# Reading a nanobody interface, one replacement at a time

Our starting design is a 115-residue nanobody modelled against the UPF0102 protein TM1040_0449 from Ruegeria sp., where it sits over a loop and the neighbouring helix and strands. Every structure and outcome here is a computational prediction, and none comes from an assay.

Target sequence: MTQDARARGQNAHFAGAAAEEIAIRAYLARGLTLVKSRWRGPHGEIDLILRDGETVIFAEVKSSTTRDKAAARIKPAQMQRVFNSAGAFLEGEPLGQLTPARLDVVLVWGAGEVEIIENAYGHG

Starting design: QLQLVESGGGLVQAGGSMRLSCAASRNISNDIVGWHRQAPGKQRELVAKIEGTTITYADSVKGRFTISRDNTKNTVYLQMNSLKVEDTAVYYCAARHVDSLGSYWGQGTQVTVSS

Predicted structure:
Amino acid sequence: MTQDARARGQNAHFAGAAAEEIAIRAYLARGLTLVKSRWRGPHGEIDLILRDGETVIFAEVKSSTTRDKAAARIKPAQMQRVFNSAGAFLEGEPLGQLTPARLDVVLVWGAGEVEIIENAYGHG
Amino acid sequence: QLQLVESGGGLVQAGGSMRLSCAASRNISNDIVGWHRQAPGKQRELVAKIEGTTITYADSVKGRFTISRDNTKNTVYLQMNSLKVEDTAVYYCAARHVDSLGSYWGQGTQVTVSS
Repeated sequence: MTQDARARGQNAHFAGAAAEEIAIRAYLARGLTLVKSRWRGPHGEIDLILRDGETVIFAEVKSSTTRDKAAARIKPAQMQRVFNSAGAFLEGEPLGQLTPARLDVVLVWGAGEVEIIENAYGHG
Repeated sequence: QLQLVESGGGLVQAGGSMRLSCAASRNISNDIVGWHRQAPGKQRELVAKIEGTTITYADSVKGRFTISRDNTKNTVYLQMNSLKVEDTAVYYCAARHVDSLGSYWGQGTQVTVSS
């Protein structure tokens, strides 16, 4: 076991937790409020659940050293499971399945660069 | 892209009846569709919903209101009978395709029930 492997393990763990906090701060700066993080839904875990008025935002955070590598972590099967868990979450909302909602992907890379891709799943 | 336009609202005396219509700009046969309402100073609440063959009503309207859908006309209806003053609200039509999280809402139609 080398120092590079241990550093990579620590960096991967730190990047994941730090990436979620960066994503949260980006949403808070836009006026949204955090409802839950790492919510265990019946079809899979959702990284972030936020609210903008009556609209519920489900967000998946993808991080890597570069934007393109972070984007490459978007997996269709995972996004389908997140979509299904989001539907289950909405059943508990006052407006139910007709609650205004969207599913975002947040890319985090480099020294904390961030990009929010709104409505990253469920389009046509 | 879905536009929903409600119509049929207005003033009605308690005990009366009224029918609301919601015209959709596209086929909505594969949508979850419903009616919600918002009374002054309150949050919007579900009134009635169609999801596939399943129809759901709020307890406060069960037995008095009937939701229906005519897919050939891309229209959703809400028949409201035995109206009460507490039914006074802006009524909104909403729809969401089953494969999407995004819902679309009309601008609303006012229903005022006078005693």

Numbering is sequential along each chain, with no antibody scheme. The binder's Ile32, His36, Ala94, Ser103 and Trp105 gather around target Leu98, while its His36, Arg44 and Trp105 meet target Leu95. Binder Arg44 also forms a salt bridge with target Glu54. From CDR3, Arg96 hydrogen-bonds to the backbone of target Gln97, and Leu101 rests on a nonpolar patch that includes target Phe83.

Each variant is made from, and compared with, the best design so far, which we call the incumbent.

## 1. Alanine 94 to arginine

Binder Ala94, in CDR3, lies against target Leu98. What effect does arginine here have on affinity?

Predicted affinity falls sharply, and the variant has no reliable placement on the target. A long, charged side chain probably cannot fit where a methyl group meets leucine.

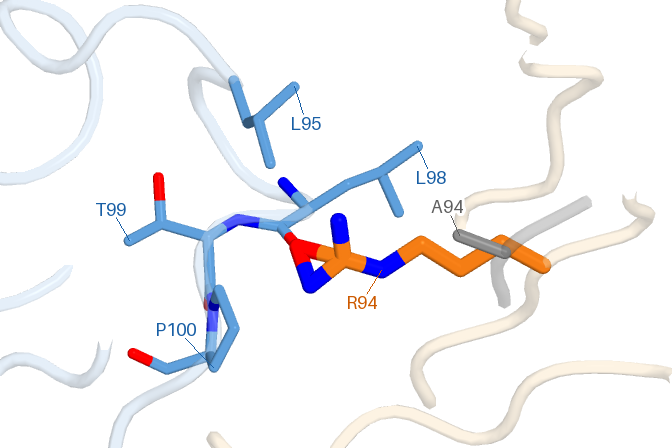
Alanine 94 to arginine, with the old side chain gray, the new one orange, and target Leu95, Leu98, Thr99 and Pro100 blue. Here and below, any dashes link polar atoms that lie close in one sampled model; the text follows the consensus of the predictions, so the two can differ.

## 2. Aspartate 99 to asparagine

Binder Asp99, in CDR3, only grazes target Phe83 and Gly122. Does asparagine raise binding?

It doesn't; predicted binding is essentially flat, and the incumbent stays. Asn99 brushes the same residues and target His123. Elsewhere, binder Arg96 and Gly102 gain hydrogen bonds to target Gln97 and Ala101 respectively, while binder Ile32 loses its contact with Gln97. The negative charge seems dispensable.

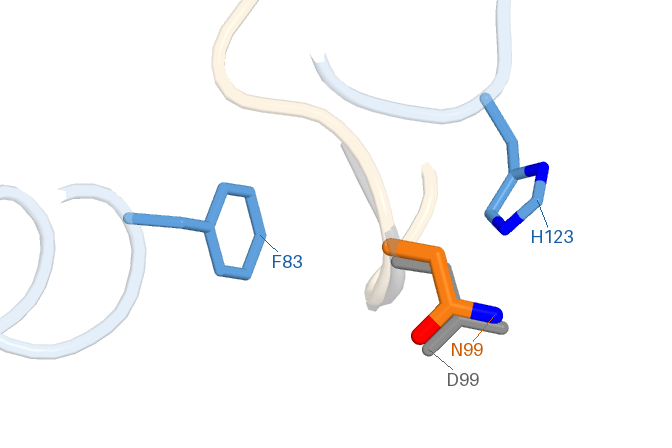
Aspartate 99 to asparagine, with target Phe83 and His123.

## 3. Aspartate 99 to serine

Now give that lightly engaged binder Asp99 a smaller replacement, serine. Is the effect positive, negative or null?

Null, as modelled, so aspartate remains. Ser99 lies against target His123, and their backbones share a hydrogen bond. Notice that an added contact need not improve a design.

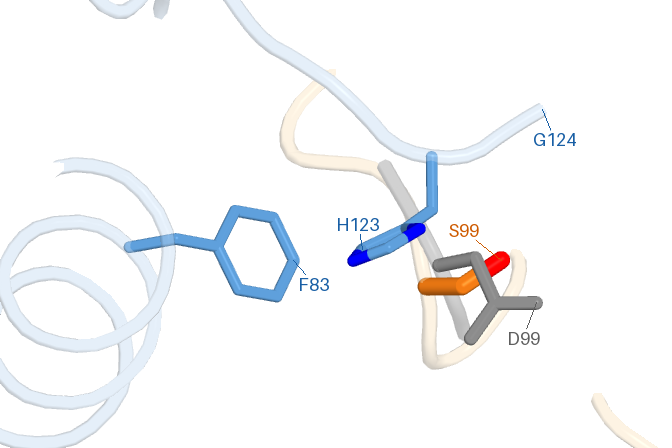
Aspartate 99 to serine, with target Phe83, His123 and Gly124.

## 4. Glutamate 51 to aspartate

Binder Glu51, in CDR2, sits near another negative charge, target Glu91. What does shortening it to aspartate do?

It leaves predicted binding about unchanged and is not kept. Asp51 trades that close approach for a hydrogen bond to target Gln97, but remains negative, which may limit any benefit.

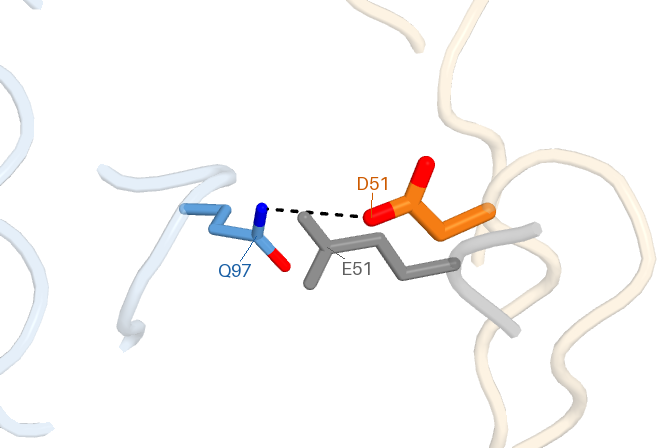
Glutamate 51 to aspartate, with target Gln97.

## 5. Leucine 101 to serine

Binder Leu101 nestles among target Phe83, Ala86, Ala101 and Leu103. Should we expect serine to increase affinity?

No; a large decrease is expected, and no dependable binding arrangement emerges. Small, polar serine presumably leaves this greasy patch poorly covered.

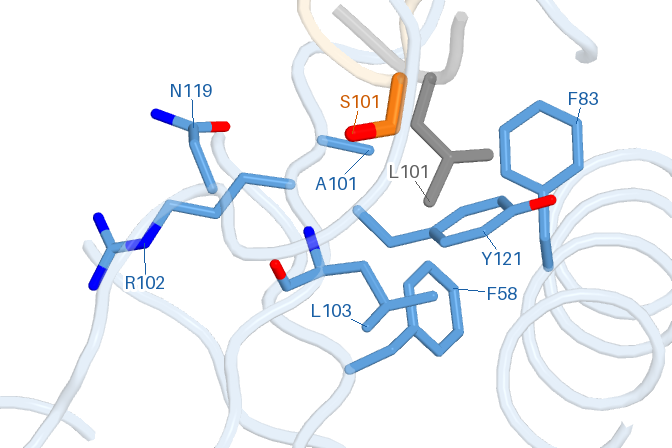
Leucine 101 to serine, with target residues including Phe58, Phe83, Ala101 and Leu103.

## 6. Glycine 34 to tyrosine

Binder Gly34, in CDR1, makes only glancing contact with target Leu98. Can you tell whether tyrosine improves or worsens binding?

It greatly worsens predicted binding, leaving the binder's position uncertain. Glycine has no side chain, and the ring may occupy space that the target's leucine needs.

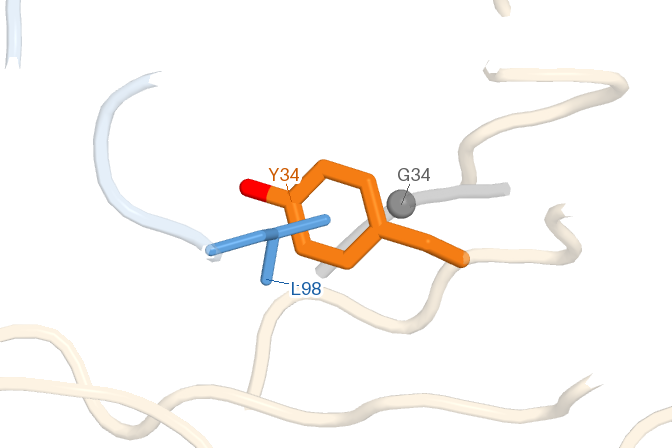
Glycine 34 to tyrosine, with target Leu98.

## 7. Leucine 101 to lysine

Return to binder Leu101, on the patch around target Phe83 and Leu103. How does lysine affect affinity?

Computed affinity drops steeply, with no trustworthy model of the complex. Lysine has plenty of hydrocarbon, but its charged tip is probably costly to bury among nonpolar residues.

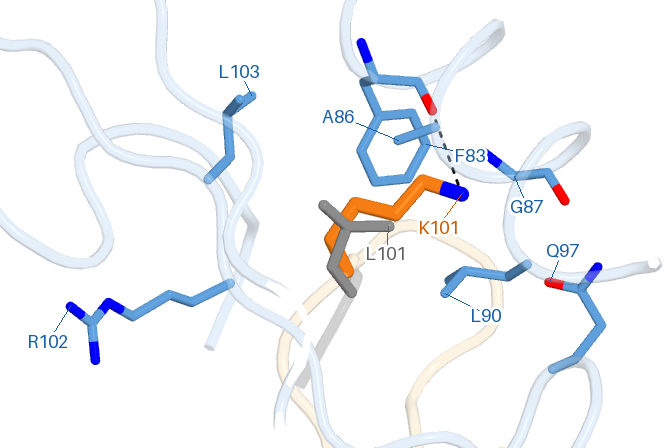
Leucine 101 to lysine, with target residues including Phe83, Ala86, Leu90 and Leu103.

## 8. Arginine 96 to leucine

Binder Arg96 hydrogen-bonds to the backbone of target Gln97. Does leucine in its place raise binding?

It doesn't; it lowers predicted binding severely, and the binder cannot be placed with confidence. Leucine's side chain donates no hydrogen bond, so losing that link is a likely cause.

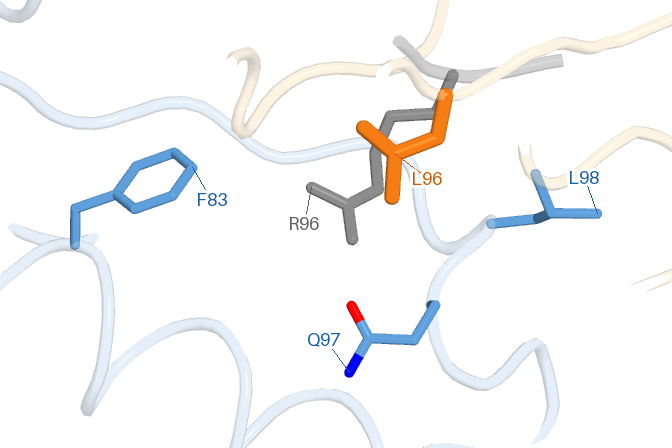
Arginine 96 to leucine, with target Phe83, Gln97 and Leu98.

## 9. Serine 103 to isoleucine

Binder Ser103, in CDR3, touches target Leu98 and hydrogen-bonds to its backbone. Is the effect of isoleucine positive, negative or null?

Strongly negative, by prediction, with no convincing bound structure. Isoleucine removes the hydroxyl and adds branched bulk, and either could disturb the fit against the target's loop.

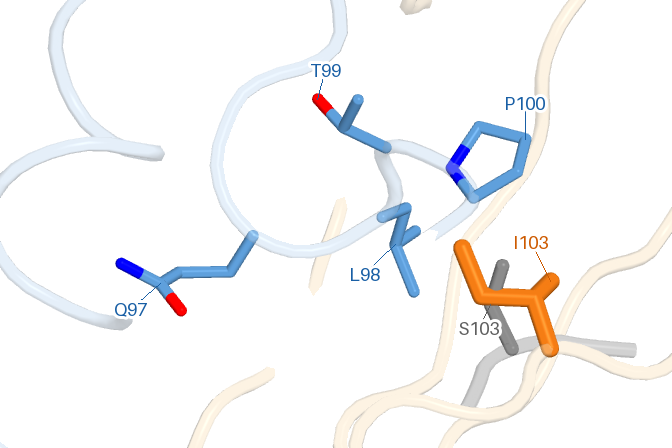
Serine 103 to isoleucine, with target Gln97, Leu98, Thr99 and Pro100.

## 10. Leucine 101 to glycine

Binder Leu101 contacts target Phe83, Ala86, Ala101 and Leu103. What does glycine here do to binding?

It badly impairs modelled binding, and the docking is unreliable. As with serine and lysine, lost nonpolar packing is the likely explanation, though glycine may also loosen CDR3.

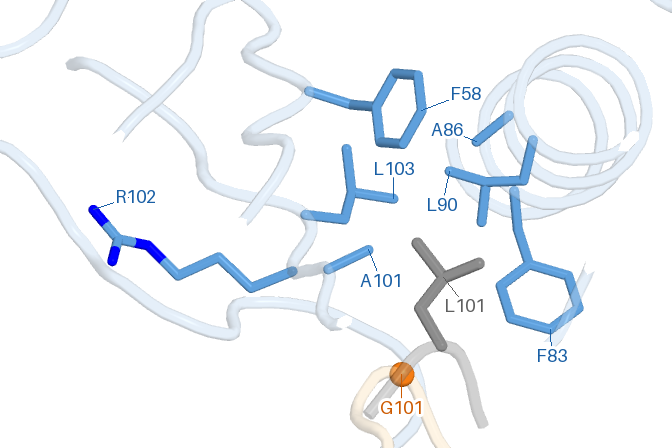
Leucine 101 to glycine, laid onto the incumbent's pose, with target residues including Phe83, Ala86, Ala101 and Leu103.

## 11. Lysine 49 to arginine

Binder Lys49, in CDR2, just brushes target Gln97. Is arginine expected to increase affinity?

Yes, an increase is expected, and this variant becomes the incumbent. Arg49 forms a salt bridge with target Glu91 and lies against target Gln97 and Leu98, while binder Arg96 gains a hydrogen bond to Gln97. The charge is unchanged, so arginine's longer reach and broad, flat tip probably make the difference.

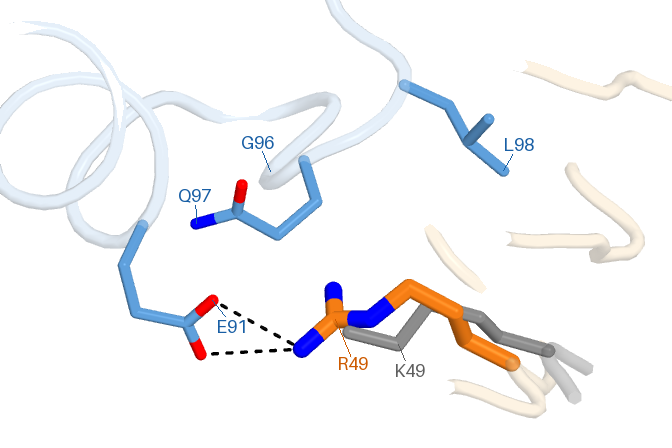
Lysine 49 to arginine, with target Glu91, Gly96, Gln97 and Leu98.

## 12. Arginine 96 to serine

Binder Arg96 now hydrogen-bonds to both the backbone and side chain of target Gln97. Would you say serine improves or worsens binding?

It makes predicted binding far worse, and no clear placement survives. Serine is polar but probably too short. Together with leucine, it suggests that this position needs both reach and hydrogen bonding.

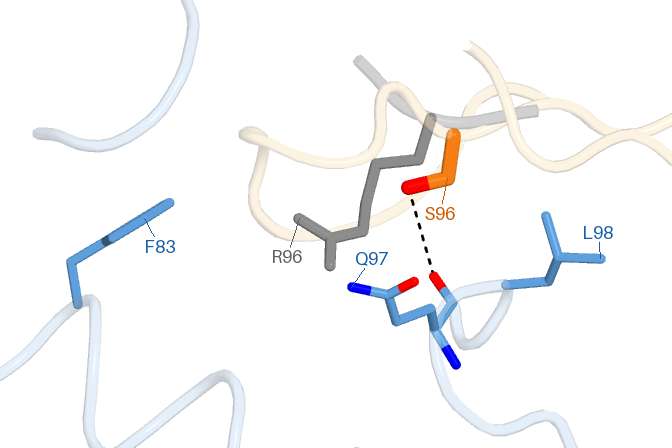
Arginine 96 to serine, with target Phe83, Gln97 and Leu98.

## 13. Alanine 94 to tyrosine

Binder Ala94 still rests against target Leu98. What happens to affinity with tyrosine here?

Predicted affinity decreases greatly, and the complex is poorly defined. Neutral tyrosine fares like charged arginine, which points to size as the shared problem.

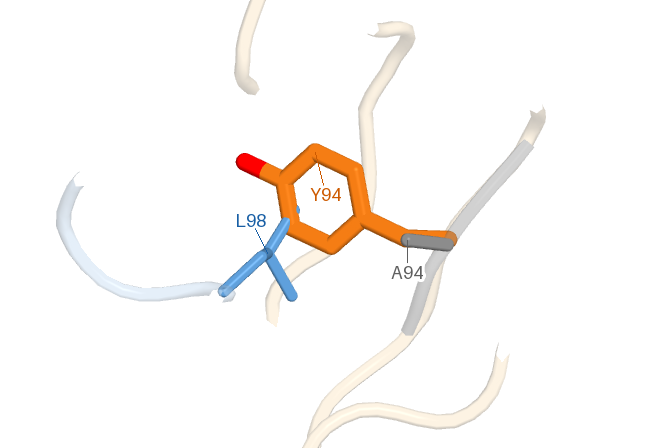
Alanine 94 to tyrosine, laid onto the incumbent's pose, with target Leu98.

## 14. Serine 103 to aspartate

Binder Ser103 keeps its contact and backbone hydrogen bond with target Leu98. Does aspartate raise binding?

No; it lowers computed binding sharply, leaving the binder's orientation in doubt. Like isoleucine, a charged aspartate side chain cannot donate a hydrogen bond, so a small donor appears to suit this spot.

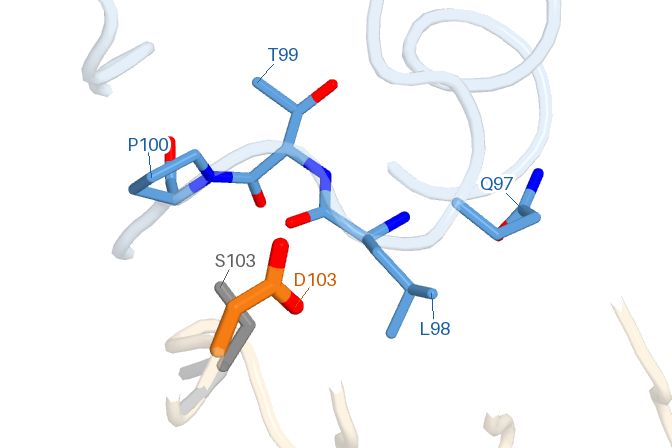
Serine 103 to aspartate, laid onto the incumbent's pose, with target Gln97, Leu98, Thr99 and Pro100.

## 15. Threonine 56 to arginine

Binder Thr56, in CDR2, has no consistent contact with the target. Is the effect of arginine positive, negative or null?

Positive, in the prediction, so the new incumbent carries both Arg49 and Arg56. Arg56 forms its own salt bridge with target Glu91, apparently spanning a gap that threonine cannot and bringing a complementary charge.

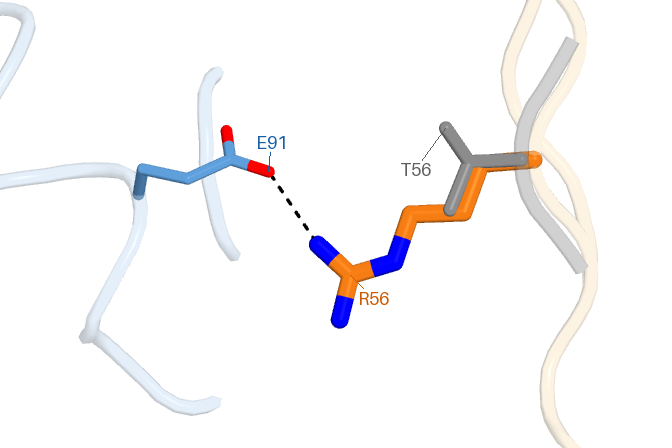
Threonine 56 to arginine, with target Glu91.

## 16. Arginine 49 to lysine

Binder Arg49 pairs with target Glu91 and touches target Gln97 and Leu98. With binder Arg56 present, what does restoring lysine do?

It heavily impairs predicted binding, so Arg49 stays. Lys49 merely skims Gln97, and Arg56 loses its salt bridge to Glu91 too. Arg56 therefore seems to depend on Arg49, perhaps to hold their shared partner in position.

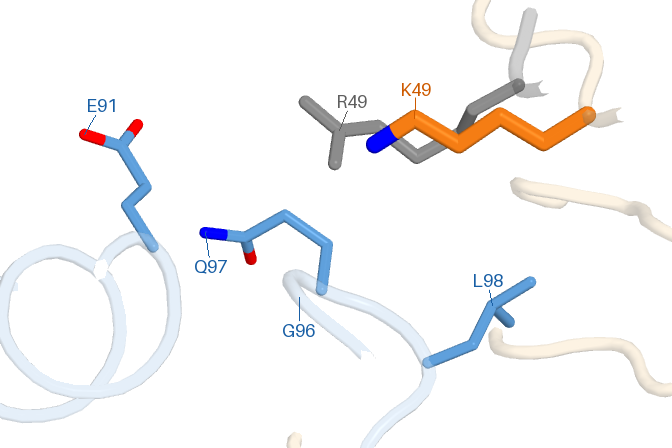
Arginine 49 to lysine, with target Glu91, Gly96, Gln97 and Leu98.

## 17. Glycine 34 to tryptophan

Binder Gly34 lies just within reach of target Leu98. Do you expect tryptophan to increase affinity?

A large decrease is expected instead, with no credible bound arrangement. The result echoes tyrosine and suggests that there is no room here for an aromatic ring.

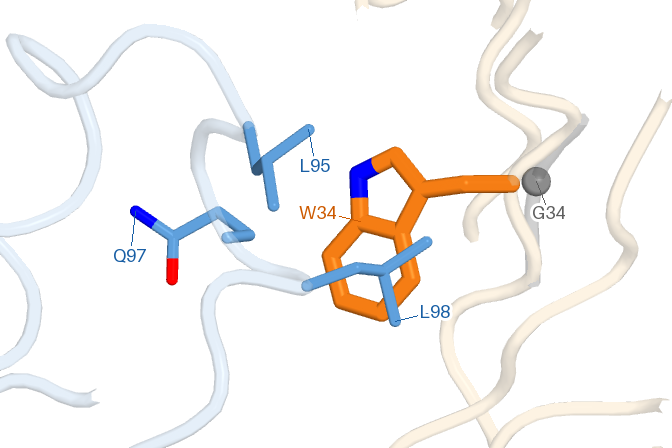
Glycine 34 to tryptophan, laid onto the incumbent's pose, with target Leu95, Gln97 and Leu98.

## 18. Glycine 102 to threonine

Binder Gly102, in CDR3, lightly touches target Ala101. Can you tell whether threonine improves or worsens binding?

It improves predicted binding and joins Arg49 and Arg56 in the incumbent. Thr102 itself only grazes target Ala101 and Asn119. Binder Arg96 gains contact with target Leu98, but binder Leu101 loses target Ala86, and binder Trp105 loses its hydrogen bond to the Leu98 backbone. These contacts do not explain the gain; threonine may simply stiffen CDR3.

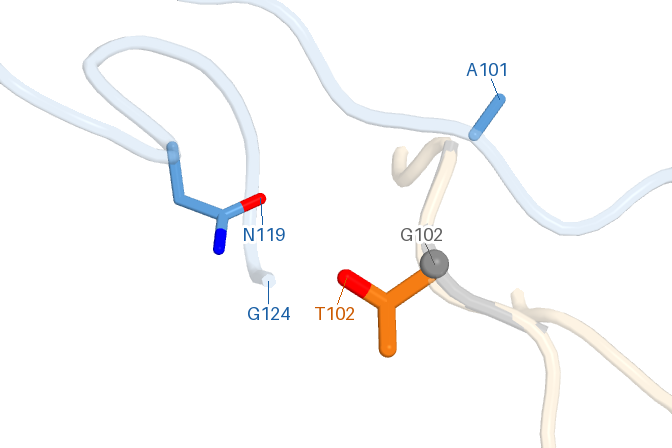
Glycine 102 to threonine, with target Ala101, Asn119 and Gly124.

## 19. Leucine 101 to valine

Binder Leu101 now sits against target Phe58, Phe83, Ala101 and Arg102. How does valine affect affinity?

Modelled affinity falls a long way, and leucine stays. Val101 keeps the other partners but exchanges target Phe58 for Leu103, while binder Arg96 loses contact with target Leu98. Being nonpolar seems insufficient, and leucine's length and shape probably matter too.

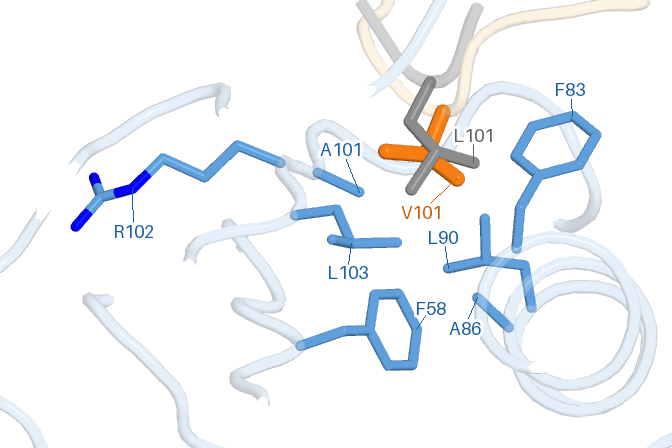
Leucine 101 to valine, with target residues including Phe58, Phe83, Ala101, Arg102 and Leu103.

## What does this target want from a binder?

The best design combines lysine 49 to arginine, threonine 56 to arginine and glycine 102 to threonine. It is predicted to bind far better than the start, and its interface is modelled with confidence.

Final design: QLQLVESGGGLVQAGGSMRLSCAASRNISNDIVGWHRQAPGKQRELVARIEGTTIRYADSVKGRFTISRDNTKNTVYLQMNSLKVEDTAVYYCAARHVDSLTSYWGQGTQVTVSS

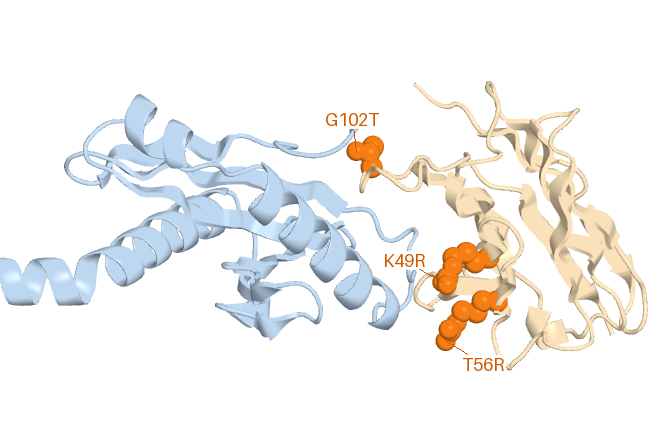
The final complex, with the target pale blue, the binder pale orange, and side chains that differ from the start as orange spheres.

The predictions favor a close fit around target Leu95, Gln97 and Leu98. Binder Gly34 and Ala94 appear to leave room for this loop, while the long Arg96 and the small Ser103 hydrogen-bond to its backbone. Binder Ile32, His36, Arg44 and Trp105 also line it, although no variant tests them.

Beyond the loop, they favor arginines at binder positions 49 and 56 facing target Glu91, leucine at binder position 101 against target Phe58 and Phe83, and threonine over glycine at binder position 102. Binder positions 51 and 99 tolerate the replacements tried without benefiting from them.

On the binder, the predictions argue against bulk at 34 or 94, against giving up the hydrogen-bond donors at 96 or 103, against lysine at 49, and against a shorter, polar or charged side chain at 101.